# Editing a minibinder against a Simiduia acetyltransferase

The target is a histone acetyltransferase HPA2-like acetyltransferase from Simiduia.

Target sequence: MQSTTIASKPMTTSPSRPKVLNHRASRTAEQLYFLFQGAYRQEARLIGVGASAYFAPLQRDAAAIRLAPSRMVGVEQGGEVIAVAELIEPSSAQSYCLIQGLAVERNHQGKGLAKRVLGAVINTYHKKGVALRVKTAVANKPAQSLYSALKFRTVDREQAHGVDILVMEYQAD

Starting binder: GEPTAEEIIERALRSSRLVSRYSSALRRQLIRIIKLLNQGRVARGKREYRAWRKAARRAVRGKPEDAAKLEDDMR

A model of the two together, with the target as the first chain:
Amino acid sequence: MQSTTIASKPMTTSPSRPKVLNHRASRTAEQLYFLFQGAYRQEARLIGVGASAYFAPLQRDAAAIRLAPSRMVGVEQGGEVIAVAELIEPSSAQSYCLIQGLAVERNHQGKGLAKRVLGAVINTYHKKGVALRVKTAVANKPAQSLYSALKFRTVDREQAHGVDILVMEYQAD
Amino acid sequence: GEPTAEEIIERALRSSRLVSRYSSALRRQLIRIIKLLNQGRVARGKREYRAWRKAARRAVRGKPEDAAKLEDDMR
């Protein structure tokens, strides 16, 4: 077994700056798995009816996360990923960057980490002249408030599996 | 009483960071448990969760704060 119990004692560390994570690494993908599962379940509680059907096709094990063609921008503390945004980069079929997921570790919520990760993403794509989009359930008022505070504006509405979805966009300029 | 599949998933999510400090195998077992439960394989998921609980308790026994935290996460 390559596993070592090093952190039996608490370590005092600051959260990292937001950075691109190597989600191809097994350890990182496993940490991302738990972050995404937590975020899905929190949003599912806000959605209520229809949530299980909405999230079923989004389930990924750690192996699938390792293979995702997305970019993961996140924050680490003490060797653990504690916040992440998953990005689908622009392509010939999609001129904007899509924020596909946003998750903060349960015990690190309420500390501005989501805003810090999103701020770094906004800065990166603003410099590139690339708009950002995010989708969130209408029932997810906390997420809507966060995105509105960061100057995202609603540009469309969708429905998936009976769940009403807002599409919000941060303009490049 | 005996926890439901949903309760096991919630406990696994709460416990995952603590146990990862002790063993990557404990962390990977939680991933398998959640996957089994999400697939509807409830009996197998519960069996693996019971084995996991025993192993996790053993792993944290030498540090009382972590043992207490684990028990709290599993409630």

All structures and changes in binding here come from a computer model's assessment of predicted interfaces, not from measurement.

## Round 1: glutamate 6 to tryptophan, glutamate 10 to tyrosine, arginine 27 to aspartate

This variant comes out far behind its parent, the starting binder, in the prediction, with no reliable placement on the target. In the parent, Glu6 and Glu10 on the first helix form salt bridges with target Arg41 and Arg45, which neutral aromatics cannot do. Binder Arg27, on the second helix, pairs with target Glu30, which would probably repel an aspartate. Any of these edits could be responsible.

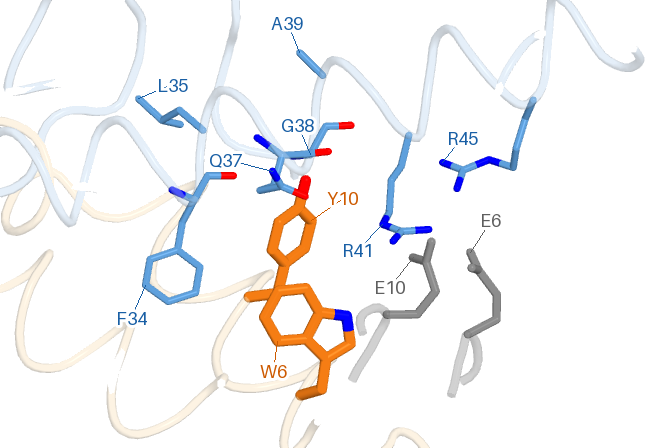
Trp6 and Tyr10 on the parent's pose near target Arg41 and Arg45, with old side chains gray, new ones orange and target residues blue. Here and below, any dashes link polar atoms that lie close in one sampled model; only those that persist from model to model count as bonds in the text.

## Round 2: aspartate 73 to tyrosine

Predicted affinity decreases sharply. Neither residue at this fourth-helix position makes steady contact with the target, but the binder shifts: its Glu6 gains packing against target Arg41, while its Arg17 loses a hydrogen bond to target His108. The cost appears to be indirect.

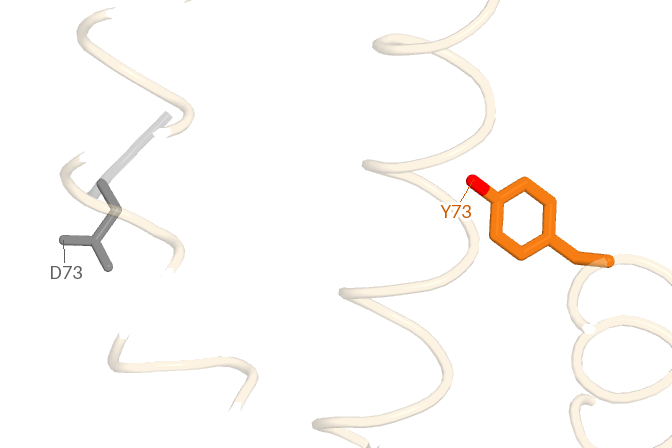
Aspartate 73 to tyrosine, with the old binder laid onto the new pose and no target residue close enough to draw.

## Round 3: glutamate 10 to leucine, arginine 21 to methionine, asparagine 38 to threonine

By the model, this design is much less likely to bind, and its position is uncertain. Leucine cannot replace the salt bridge from binder Glu10 to target Arg45. That is a plausible cause, though not an isolated one: the parent's Arg21 has no steady contact, but its Asn38 grazes target Gln37, Arg41 and Gln59.

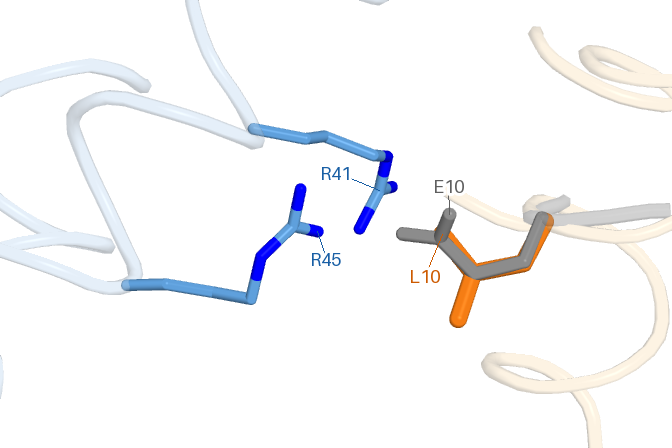
Glutamate 10 to leucine on the parent's pose, beside target Arg41 and Arg45.

## Round 4: arginine 21 to lysine, alanine 25 to glutamate, asparagine 38 to arginine

The prediction puts these edits well behind the parent and yields no dependable complex. Binder Arg21 and Ala25 have no lasting target contacts to lose. Arginine at position 38, on the second helix, would bring bulk and positive charge close to target Arg41, which may contribute.

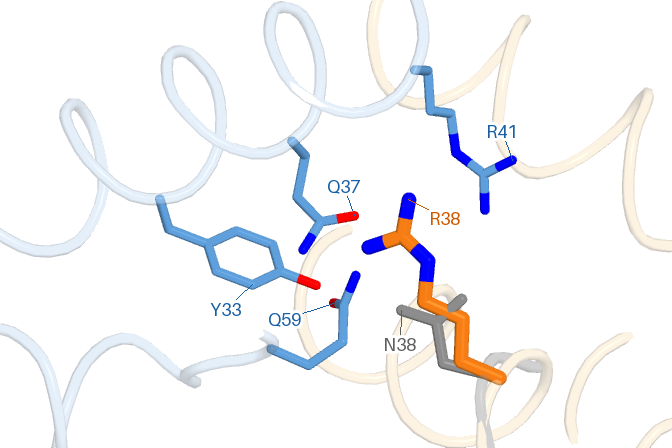
Asparagine 38 to arginine on the parent's pose, near target Tyr33, Gln37, Arg41 and Gln59.

## Round 5: glutamate 10 to arginine, arginine 17 to lysine, isoleucine 31 to valine

Predicted affinity decreases greatly, and no clear pose emerges. Binder Arg10 would face target Arg45 with a like charge. The parent's Arg17 lies against target Glu80 and Glu105 and hydrogen-bonds to His108, while its Ile31 rests on target Glu30, Tyr33 and Phe34. Both replacements are shorter, so all three edits could disturb contacts.

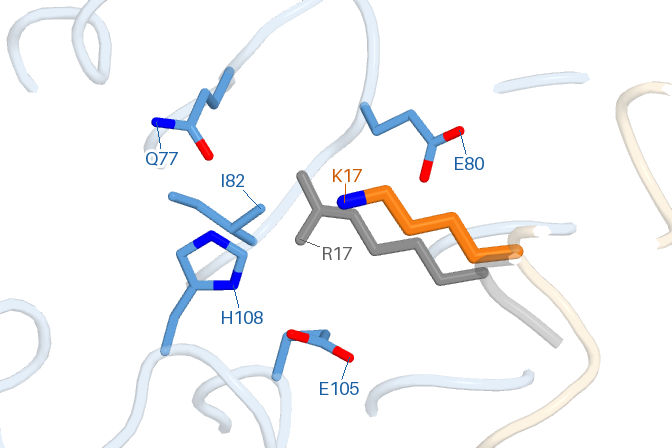
Arginine 17 to lysine, near target Glu80, Glu105 and His108.

## Round 6: isoleucine 34 to valine

This single edit leaves the binder far behind in the prediction, without a trustworthy pose. The parent's Ile34, on the second helix, sits against the rings of target Tyr33 and Phe34. Valine is just one carbon smaller, suggesting that this hydrophobic patch needs a close fit.

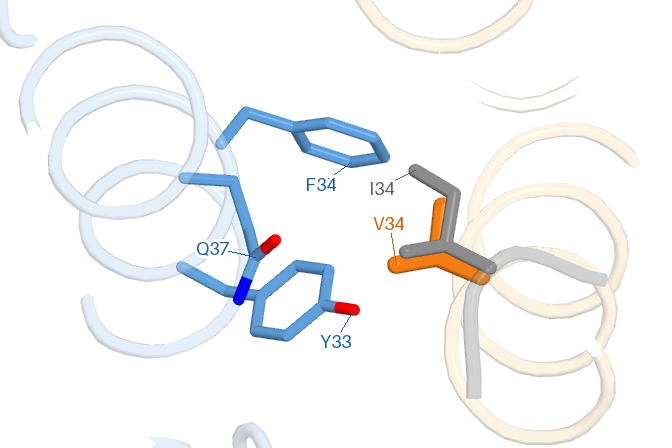
Isoleucine 34 to valine on the parent's pose, beside target Tyr33, Phe34 and Gln37.

## Round 7: arginine 17 to glutamate, arginine 27 to glutamate

The pair makes binding much less likely by the model, which cannot settle on a placement. Binder position 17 faces target Glu80 and Glu105, and binder position 27 faces target Glu30, so both reversals would put acid beside acid. Removing the like-charge pairing of binder Arg27 with the target's own Arg27 apparently does not compensate.

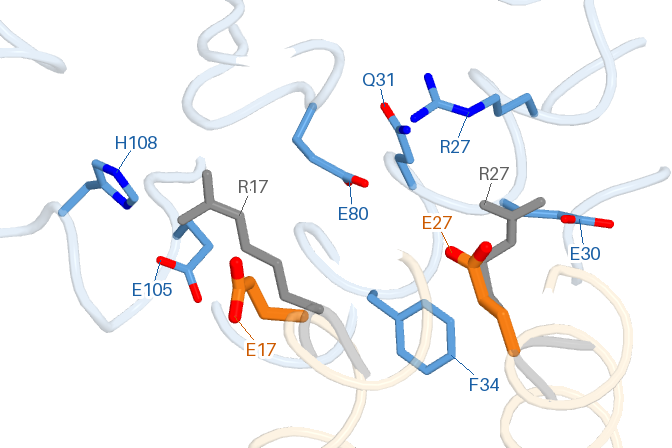
Glu17 and Glu27 on the parent's pose, near target Arg27, Glu30, Glu80 and Glu105.

## Round 8: asparagine 38 to phenylalanine

A large decrease in predicted affinity follows, and the pose becomes unreliable. Binder Asn38 only brushes target Gln37, Arg41 and Gln59, but all three are polar. A bulky ring with no hydrogen-bonding groups may suit that setting poorly.

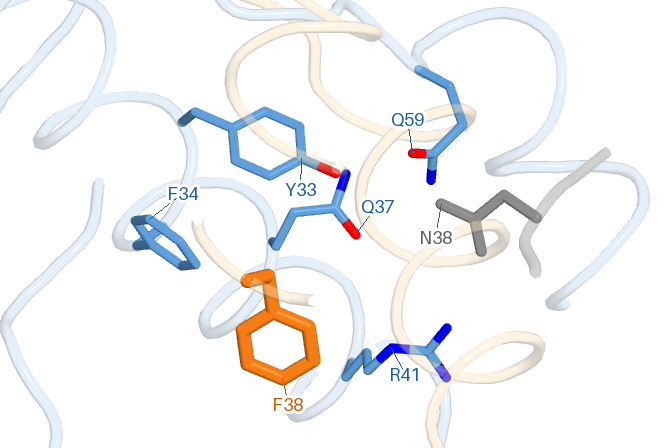
Asparagine 38 to phenylalanine on the parent's pose, near target Gln37, Arg41 and Gln59.

## Round 9: isoleucine 9 to serine, arginine 27 to glutamate, lysine 69 to arginine

The variant falls far behind in the prediction and has no well-defined pose. Serine offers less surface than binder Ile9, which leans on target Arg41, and binder Lys69 makes only glancing contact with target Asn107. An acid at binder position 27 again gives up the salt bridge to target Glu30, a recurring suspect that is never tested alone.

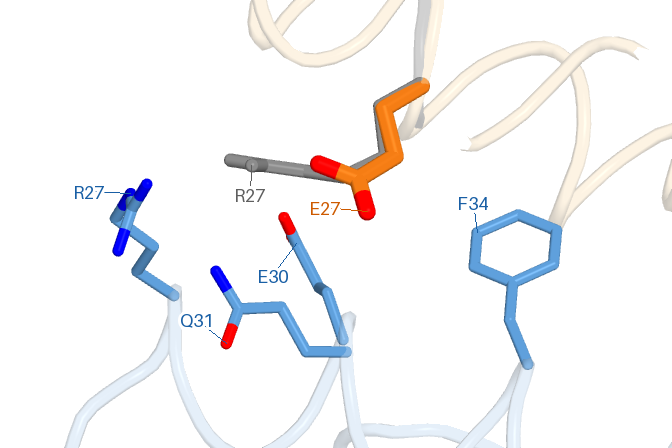
Arginine 27 to glutamate on the parent's pose, near target Arg27, Glu30 and Phe34.

## Round 10: serine 23 to valine

By the model, the binder becomes far less likely to bind and cannot be placed with confidence. Its Ser23 lies in a loop with no steady target contact, so the contacts offer no explanation.

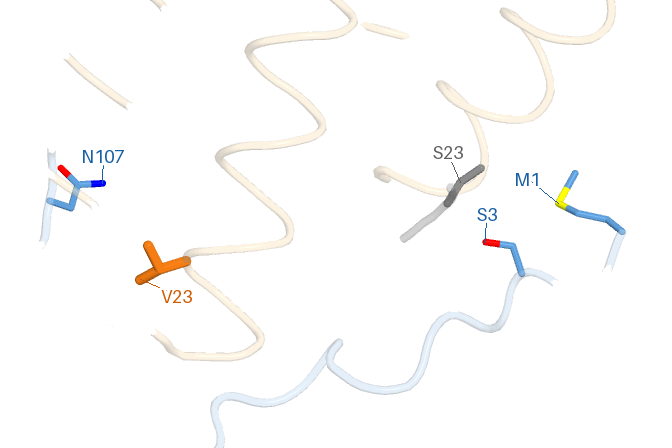
Serine 23 to valine on the parent's pose, with target Met1, Ser3 and Asn107.

## Round 11: alanine 25 to serine, isoleucine 34 to leucine

Predicted affinity decreases steeply, with no credible pose. Binder Ala25 has no steady contact, whereas Ile34 presses on target Tyr33 and Phe34. Leucine keeps the size but branches differently. Alongside the valine result, this suggests that shape matters, although Ser25 could share the blame.

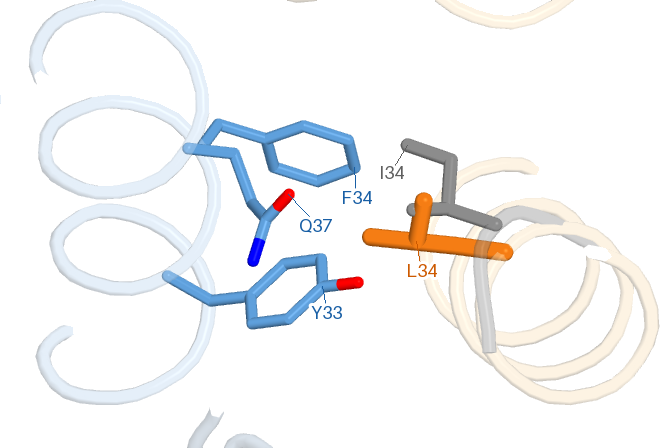
Isoleucine 34 to leucine on the parent's pose, beside target Tyr33, Phe34 and Gln37.

## Round 12: serine 16 to isoleucine, arginine 17 to alanine, arginine 27 to tyrosine

These edits come out a long way behind in the prediction, leaving the pose unresolved. Isoleucine may crowd the spot where binder Ser16 meets target Phe34. Alanine lacks the reach of binder Arg17 toward target Glu80 and Glu105, and tyrosine cannot form a salt bridge with target Glu30. Their effects cannot be separated.

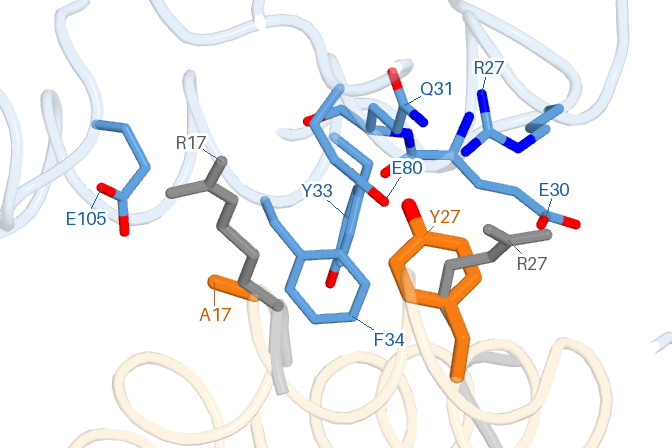
Ala17 and Tyr27 on the parent's pose, near target Glu30, Phe34, Glu80 and Glu105.

## Round 13: serine 23 to glutamine

The model finds binding much less likely and offers no firm pose. Again there is no steady contact to lose. Since polar and nonpolar replacements both fare badly, the small serine may help shape the loop between the binder's first two helices.

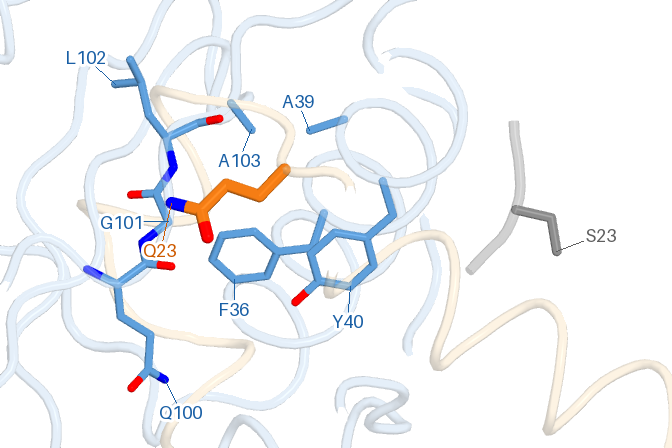
Serine 23 to glutamine on the parent's pose, with target residues including Phe36, Tyr40 and Gln100.

## Round 14: isoleucine 9 to threonine

Predicted affinity increases, and this variant becomes the parent. Threonine, branched like isoleucine, still rests against target Arg41. The gains lie elsewhere: binder Glu6 forms a salt bridge with target Arg45, binder Arg28 forms one with target Glu30, and binder Ile34 reaches target Gln37. The smaller side chain may let the helices settle a little differently.

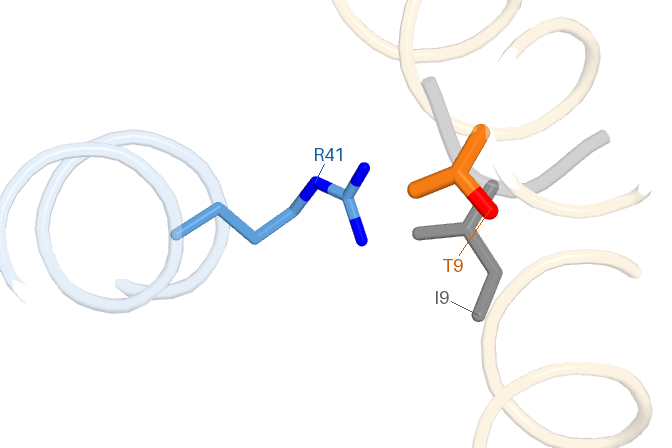
Isoleucine 9 to threonine, beside target Arg41.

## Round 15: threonine 9 to isoleucine, aspartate 72 to glutamate, aspartate 73 to tyrosine

This combination comes out ahead of the Thr9 parent in the prediction, and all three edits carry forward. The restored Ile9 stays against target Arg41, and Glu72 has no steady contact. Unlike the aspartate it replaces, Tyr73 packs against and hydrogen-bonds to target Asn107, in a loop. Binder Leu13 adds contacts with target Gly38 and Arg106, and binder Arg14 gains a backbone hydrogen bond with Asn107, while binder Glu10 loses a salt bridge to target Arg41.

Only Glu72 distinguishes this sequence from the round 2 variant. Tyr73 therefore seems to depend on its neighbor, for reasons the contacts do not reveal.

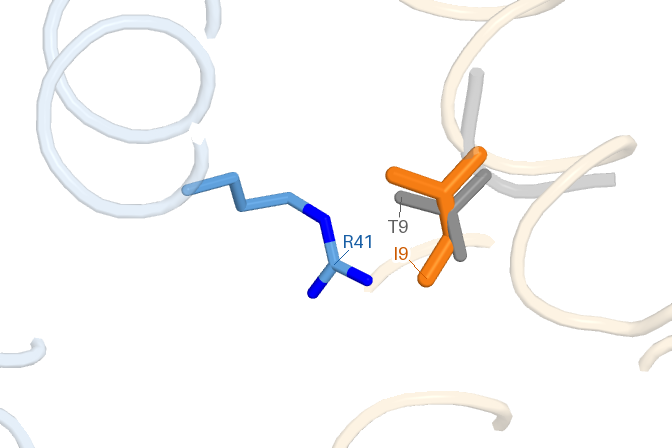
Threonine 9 to isoleucine, beside target Arg41.

## Round 16: arginine 11 to methionine, arginine 17 to glutamine

The binder is more likely to bind, by the model, and both edits are kept. Neither arginine nor methionine at position 11 touches the target steadily. Binder Gln17 retains the packing against target Glu80 and Glu105, loses that against Ile82, and hydrogen-bonds to the target backbone at Val81 instead of Gln77. A neutral amide appears able to serve here, though the gain cannot be assigned to either edit alone.

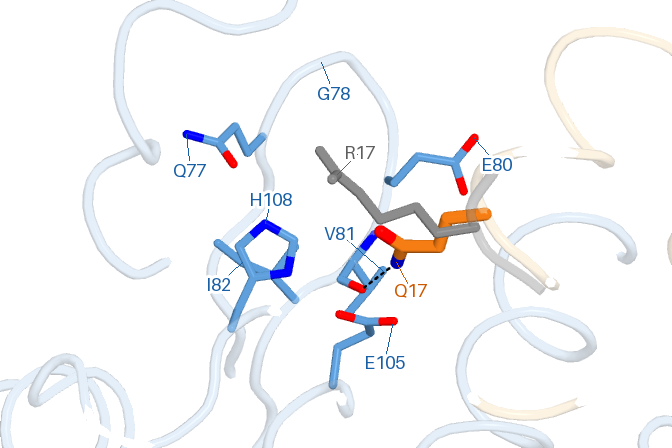
Arginine 17 to glutamine, near target Gln77, Glu80, Val81, Ile82 and Glu105.

## The final design

The round 16 design is the best overall, far ahead of the start in the prediction and with a confidently modelled interface. It differs from the start by Met11, Gln17, Glu72 and Tyr73.

Final binder: GEPTAEEIIEMALRSSQLVSRYSSALRRQLIRIIKLLNQGRVARGKREYRAWRKAARRAVRGKPEDAAKLEEYMR

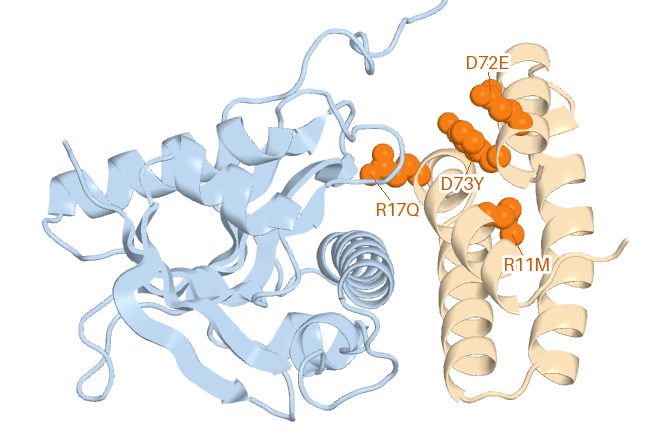
The final complex, with the target pale blue, the binder pale orange and side chains that differ from the start as orange spheres.

## What this target wants from a binder

The predictions favor close packing around target Tyr33 and Phe34, supplied by binder Leu13, Ser16, Leu30, Ile31 and Ile34. They also favor complementary charges: binder Glu6 and Glu10 facing target Arg41, Arg45 and Arg106, and binder Arg27 and Arg28 facing target Glu30. Support for those charges comes from contacts and combined edits only.

Binder position 9 accepts isoleucine or threonine against target Arg41. Polar contacts complete the modelled interface: binder Gln17 with the target's Val81 backbone, binder Asn38 with target Gln37 and Arg41, and binder Arg14 and Tyr73 with target Asn107.

The clearest things to avoid, by the model, are valine at binder position 34, phenylalanine at 38, valine or glutamine at 23, and Tyr73 without Glu72. Designs that remove Glu10 or Arg27 from the binder, or put an acid at its position 17, also fare poorly in the predictions, though always alongside other edits.